# Nanobody mutants against a quercetin dioxygenase-like cupin

The target is a quercetin dioxygenase-like cupin family protein from Actinomycetes, possibly a single domain of it.

Target sequence: MSVVHAGDAEVHEMHGATFTSYVAPRTGSGELCAWRLDIKPDTTGVAHSVTREEVLYLLDGELRVTVEGVTHTVIKGDAVLVPAGATLRVDNLGPTTATAWVSTSVGLEGVLADGTRITPPWVS

Starting nanobody, numbered sequentially along the chain: EVQLVESGGGQVETGGSLRLSCQASGSISSILELAWFRQRPGKEREFVATIFVAKGTTTYGSSVKGRFTISRDNAKSTVYLQMNSLKPEDTAVYYCYAAGWFSGSWGQGTQVTVSS

Computed backbone of the complex, before any changes:
Amino acid sequence: MSVVHAGDAEVHEMHGATFTSYVAPRTGSGELCAWRLDIKPDTTGVAHSVTREEVLYLLDGELRVTVEGVTHTVIKGDAVLVPAGATLRVDNLGPTTATAWVSTSVGLEGVLADGTRITPPWVS
Amino acid sequence: EVQLVESGGGQVETGGSLRLSCQASGSISSILELAWFRQRPGKEREFVATIFVAKGTTTYGSSVKGRFTISRDNAKSTVYLQMNSLKPEDTAVYYCYAAGWFSGSWGQGTQVTVSS
Repeated sequence: MSVVHAGDAEVHEMHGATFTSYVAPRTGSGELCAWRLDIKPDTTGVAHSVTREEVLYLLDGELRVTVEGVTHTVIKGDAVLVPAGATLRVDNLGPTTATAWVSTSVGLEGVLADGTRITPPWVS
Repeated sequence: EVQLVESGGGQVETGGSLRLSCQASGSISSILELAWFRQRPGKEREFVATIFVAKGTTTYGSSVKGRFTISRDNAKSTVYLQMNSLKPEDTAVYYCYAAGWFSGSWGQGTQVTVSS
């Protein structure tokens, strides 16, 4: 199926953040994953690293994105490249929900500070 | 959502002990690590201890290593902080923190006061 309708997207919620997975192996993708990310105001992120490159494109709102310890202010229309292996933290310290489109490759794992590897549910 | 409720705070003499508890509820399957932070009077919130859910790995802030122990009880969705050999410098509001992959949740805090 070449079109993933909103009703077929899989929703995953974390504290303050919602991941709406459109493109993933579950919906027939062999190479790419993509999801909408919505982050409520006053949401403080957690530093983590990922094994594949990620691209975040900001559709609305404002984010503070920290990549390898360097914090950037990201506004609507900006794109962020997170290199494979880089440490990432995303905060929404603004007054409104931030909305982004995020892409990565199939096979992405997250790596915690203790070396534990996990597969986020929105890339499966 | 994850909700966290701390308990066990109070007043204790120097050299004494307290055990803090934090009960997690809600979307607890999303929790990857549990931690304690504290905010001493006039200071910024500082790291105390953490435990990772998958491996059970623990780490401690330098000021509490050897005196404090973090542990958890999976059956009760509860994390503990055993605080021994307490000093007046340990007086603070202690906060429970639960981290998922992307973001985390804070408890409301419990006051610990260590008297001379």

All structures and binding outcomes here are computed predictions, not measurements.

## 1. S103F

Q: Does S103F, in CDR3, push the binder's affinity up or down?

A: Neither, the prediction suggests, so Ser103 stays. Serine hydrogen-bonds to the backbone of target His15, whereas phenylalanine packs against target Ala17, Phe19, Ile39, Thr43, Gly45 and Val90. This largely nonpolar pocket suits a ring, but binder Phe102 already uses much of it and now loses Ala17. Gains and losses may cancel.

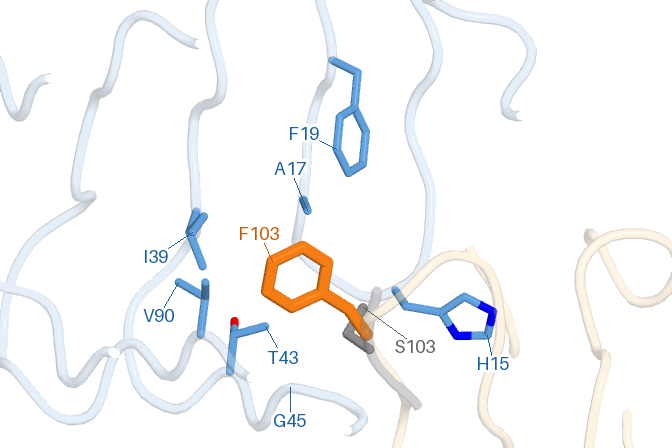
S103F near target His15, Phe19 and Ile39, with the old side chain gray, the new one orange and target residues blue. Dashes in these pictures mark polar contacts in a single prediction; the text counts only contacts that most of the models share.

## 2. F102W

Q: I'm thinking about F102W, in CDR3. Worth it?

A: Probably not; binding is predicted to fall sharply. Phe102 sits against target Ala17, Phe19, Leu37, Ile39 and Val90, with a backbone hydrogen bond to Val46. The mutant has no reliable placement, so crowding by the larger ring is only a guess.

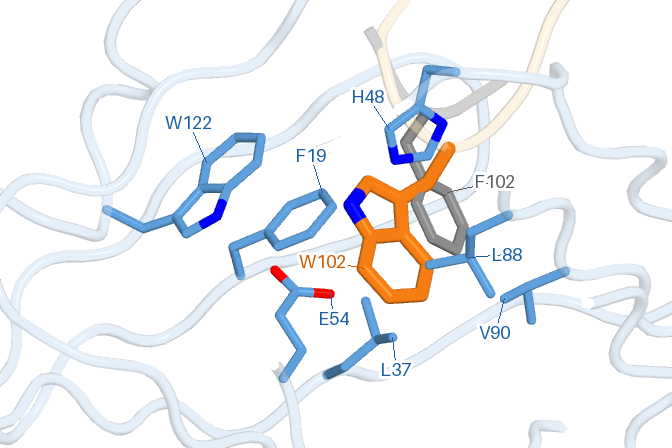
F102W with target Phe19, Leu37, His48 and Val90.

## 3. Y97L

Q: Would ordering Y97L, in CDR3, give me a better binder?

A: No, a much worse one is predicted. Tyr97 only grazes target Gly45 and Val46, yet leucine leaves the complex without a dependable structure. Such light contact does not explain the loss; perhaps the ring supports the binder's own loop.

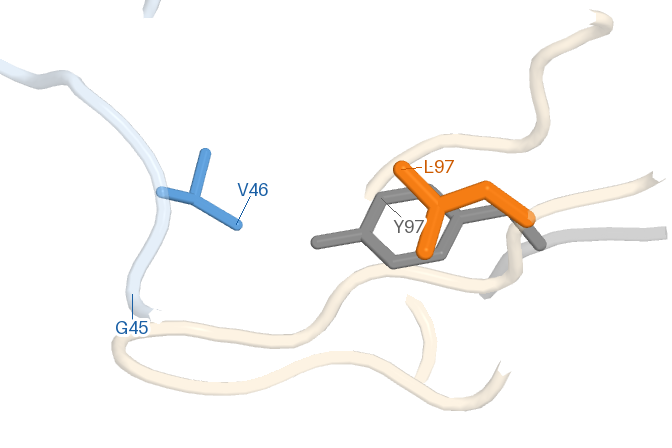
Y97L beside target Gly45 and Val46.

## 4. Y97F

Q: Which way does Y97F move affinity?

A: Up, in the model, and this mutant becomes the running best. Where tyrosine only brushes the target, Phe97 rests on target Thr44 and Val46. Dropping the hydroxyl plausibly lets the ring settle closer. Binder Ala99 also reaches Val46, while Val2 and Ser30 replace Glu1 at target His15.

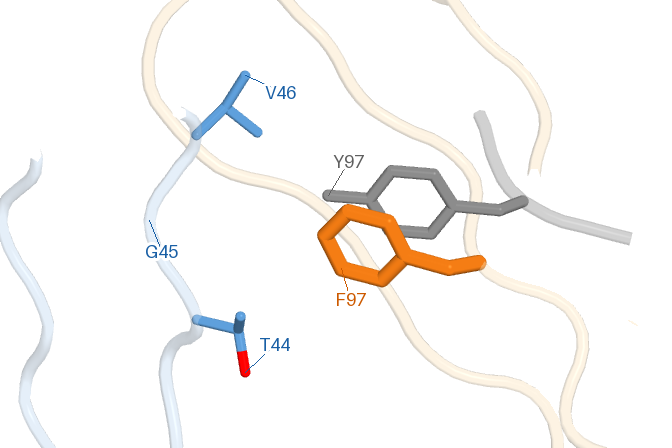
Y97F beside target Thr44, Gly45 and Val46.

## 5. S105Q

Q: Is S105Q, in CDR3, worth adding?

A: Not for binding; no real difference is expected, so Ser105 stays. Glutamine keeps serine's hydrogen bond to target His15 and also leans on that residue. However, binder Val2 and Ser30 lose His15, and Ala99 loses target Val46, which may offset the gain.

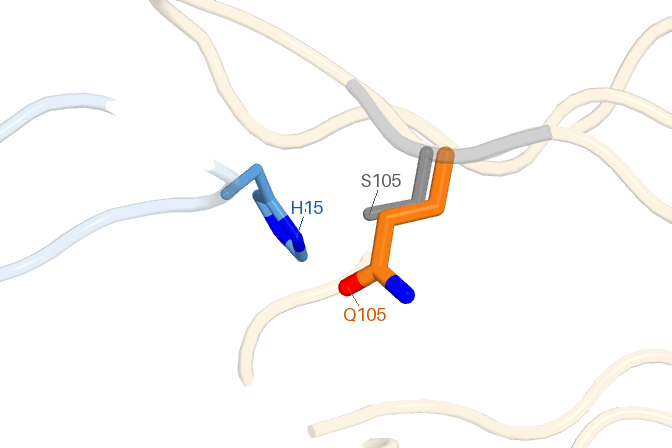
S105Q next to target His15.

## 6. W101K

Q: Would W101K, in CDR3, improve on what I have now?

A: No, predicted binding is far worse. Trp101 covers target Met14, His48, Gly110, Ile118, Pro120 and Trp122, and its backbone hydrogen-bonds to His48. No trustworthy arrangement emerges with lysine. A flexible, charged chain is probably a poor substitute for a ring on this mostly nonpolar surface.

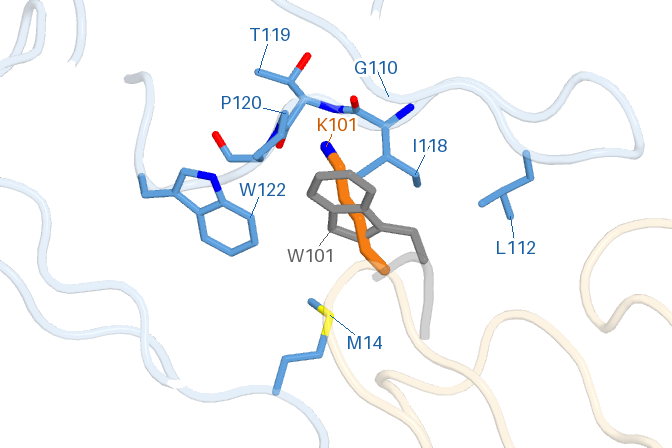
W101K laid onto the earlier design's pose, with target Met14, Ile118, Pro120 and Trp122.

## 7. F102Y

Q: In your view, does F102Y raise or lower affinity?

A: It lowers predicted affinity steeply. Phe102 is surrounded by target Ala17, Phe19, Leu37, Ile39, His48 and Val90, and the tyrosine mutant cannot be placed with confidence. As with tryptophan, the inference is that this snug, greasy pocket resists extra bulk or polarity.

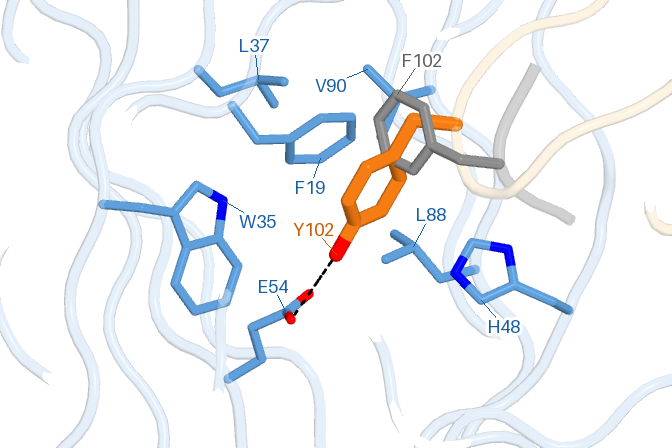
F102Y with target Phe19, Leu37, His48 and Val90.

## 8. F52D

Q: How about F52D, in CDR2?

A: Probably not worth it; a large drop in binding is predicted. Phe52 lies against target Ala113 and Asp114, while the mutant's position on the target is uncertain. Aspartate removes the ring and would bring a negative charge near Asp114; either could hurt.

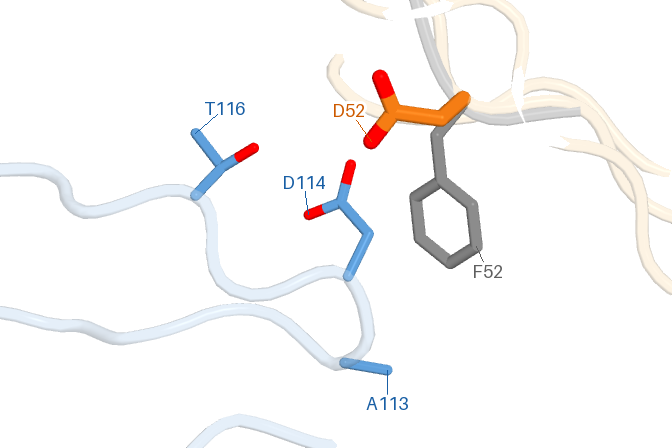
F52D laid onto the earlier design's pose, with target Ala113, Asp114 and Thr116.

## 9. S103G

Q: If I order S103G, do I get a better binder?

A: No, a far weaker one is expected. Ser103 hydrogen-bonds to the backbone of target Met14 and His15; glycine instead makes a backbone bond with target Thr44. Despite some new contacts elsewhere, binder Val2 and Ser30 leave His15, and Phe97 leaves Thr44. Without a side chain here, the loop seems to settle less favorably.

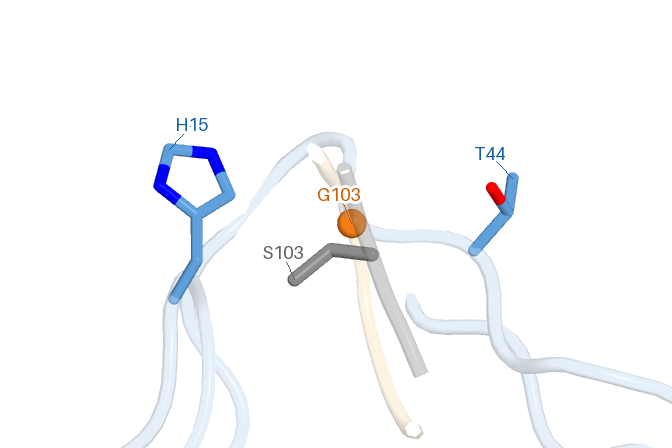
S103G with target His15 and Thr44, the old binder laid onto the new pose.

## 10. F52M

Q: Does F52M send affinity up or down?

A: Far down, by prediction. Methionine replaces the ring that touches target Ala113 and Asp114, and no convincing complex results. Since an uncharged replacement also fares badly, charge alone is unlikely to explain F52D. The flat, rigid ring probably matters.

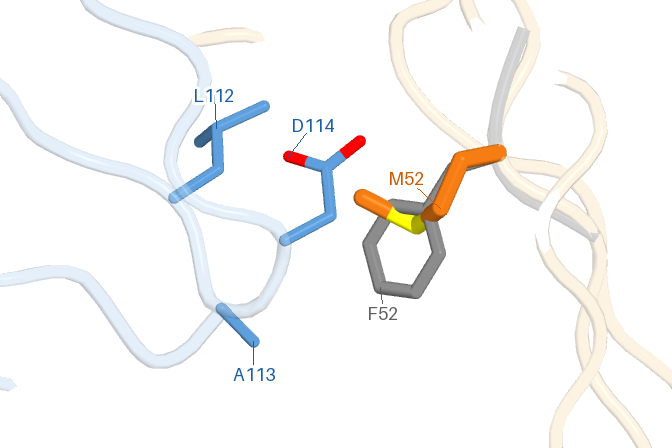
F52M laid onto the earlier design's pose, with target Leu112, Ala113 and Asp114.

## 11. A99F

Q: I'm considering A99F, in CDR3. Worth a try?

A: Probably not; modelled binding falls a long way. Ala99 touches target Val46 with only a methyl group. The mutant's binding mode is unresolved, but there may simply be no room for a ring.

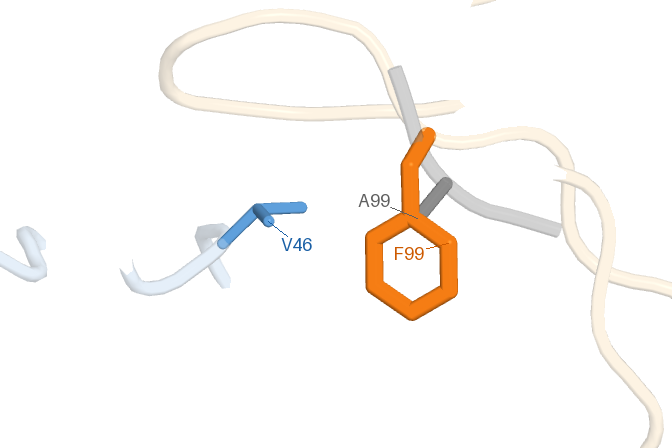
A99F beside target Val46.

## 12. S103F

Q: Would S103F give me a better binder now that Phe97 is present?

A: Yes, a better one is predicted, and it becomes the running best. Position 103 trades its hydrogen bonds to the target's Met14 and His15 backbone for packing against Ala17, Phe19, Leu37, Ile39, Thr43, Gly45 and Val90.

The binder's loop rearranges. Phe103 takes over the pocket, and Phe102 moves to target His48, Gly110, Ile118, Pro120 and Trp122. Trp101 leaves His48 and Gly110 and reaches Thr119 and Pro121, while the backbone of binder Gly100 bonds to His15. This change was neutral alongside Tyr97, so its benefit appears to depend on Phe97.

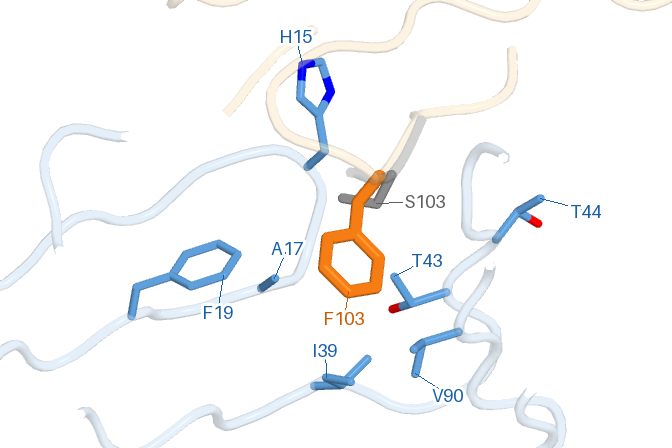
S103F with target Ala17, Phe19, Ile39 and Val90.

## 13. F102W

Q: With Phe103 in place, which way does F102W push affinity?

A: Neither way, it seems from the prediction, so Phe102 stays. Tryptophan keeps target His48, Trp122 and the backbone bond to Val46, and adds Phe19, but gives up Gly110, Ile118 and Pro120. Position 102 has shifted since mutant 2, which may be why the larger ring is now tolerated.

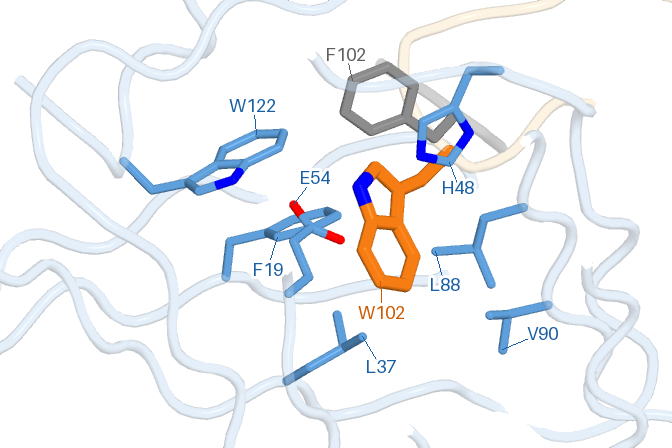
F102W with target Phe19, His48 and Trp122.

## 14. W101Y

Q: Is W101Y worth making?

A: Probably, yes. A gain in binding is predicted, making this the running best. Tyrosine keeps tryptophan's contacts with target Met14, Ile118, Pro121 and Trp122, but drops Thr119 and Pro120, and binder Ala99 loses target Val46. The contacts do not explain the gain, though a smaller ring might fit the rearranged loop better.

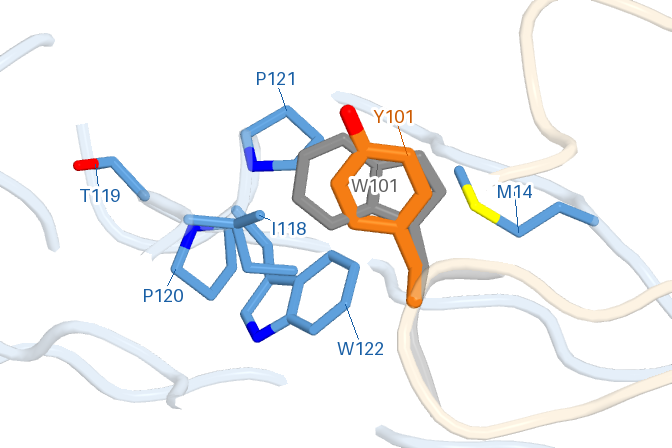
W101Y with target Met14, Ile118, Pro121 and Trp122.

## 15. F97W

Q: Would ordering F97W get me a better binder?

A: No, a much poorer one is expected. Phe97 touches target Thr44 and Val46; tryptophan keeps only Val46. Binder Ser30, Phe52 and Thr57 also lose interactions with target His15, Leu112 and Asp114, respectively. The bulkier ring may nudge the whole binder out of position.

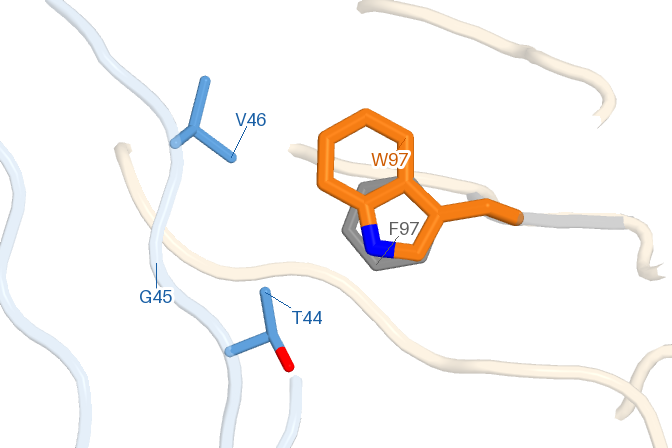
F97W beside target Thr44, Gly45 and Val46.

## 16. F103V

Q: Does F103V take affinity up or down?

A: Down, and the predicted drop is large. Valine touches target His15, Ala17 and Thr43, but loses phenylalanine's contacts with Phe19, Ile39, Gly45 and Val90. Although nonpolar, it appears too short to fill the pocket that binder Phe102 has vacated.

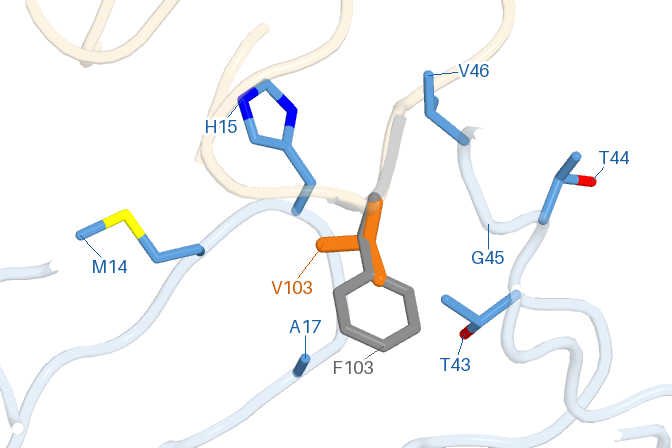
F103V with target His15, Ala17 and Thr43.

## The resulting design

The overall best is mutant 14, which carries Y97F, W101Y and S103F. It has a confidently modelled interface and is predicted to bind far better than the starting nanobody.

Final sequence: EVQLVESGGGQVETGGSLRLSCQASGSISSILELAWFRQRPGKEREFVATIFVAKGTTTYGSSVKGRFTISRDNAKSTVYLQMNSLKPEDTAVYYCFAAGYFFGSWGQGTQVTVSS

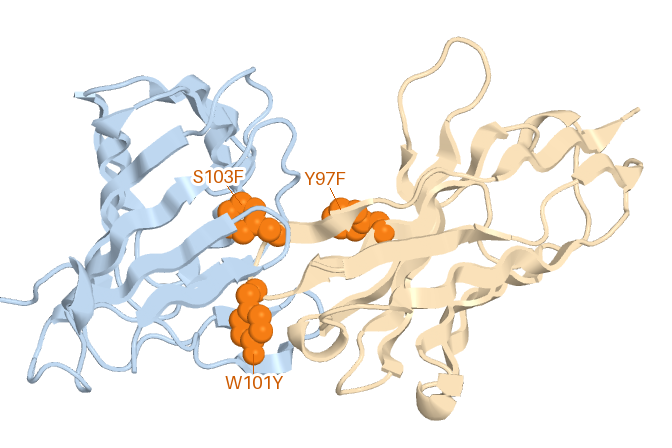
The whole final complex, with the target pale blue, the binder pale orange and side chains that differ from the start as orange spheres.

## What this target wants

The predictions favor a run of aromatic side chains in CDR3. Binder Phe103 fills the pocket around target Ala17, Phe19, Ile39 and Val90. Phe102 lies against target His48 and Trp122, with a backbone bond to Val46, and Tyr101 covers target Met14, Ile118 and Pro121. Position 97 does best with phenylalanine against target Thr44 and Val46, and position 99 with its original alanine.

In CDR2, the predictions favor keeping Phe52 against the target's Leu112 to Asp114 stretch. Binder Lys55 and Thr57 add hydrogen bonds to target Asp114, as Ser30 and Ser105 do to His15.

They disfavor lysine at 101, aspartate or methionine at 52, leucine or tryptophan at 97, phenylalanine at 99, and glycine or valine at 103. Tyrosine and tryptophan are disfavored at 102 while that residue occupies the pocket. Because the loop can shift, a change that looks neutral in one design may be favored in another.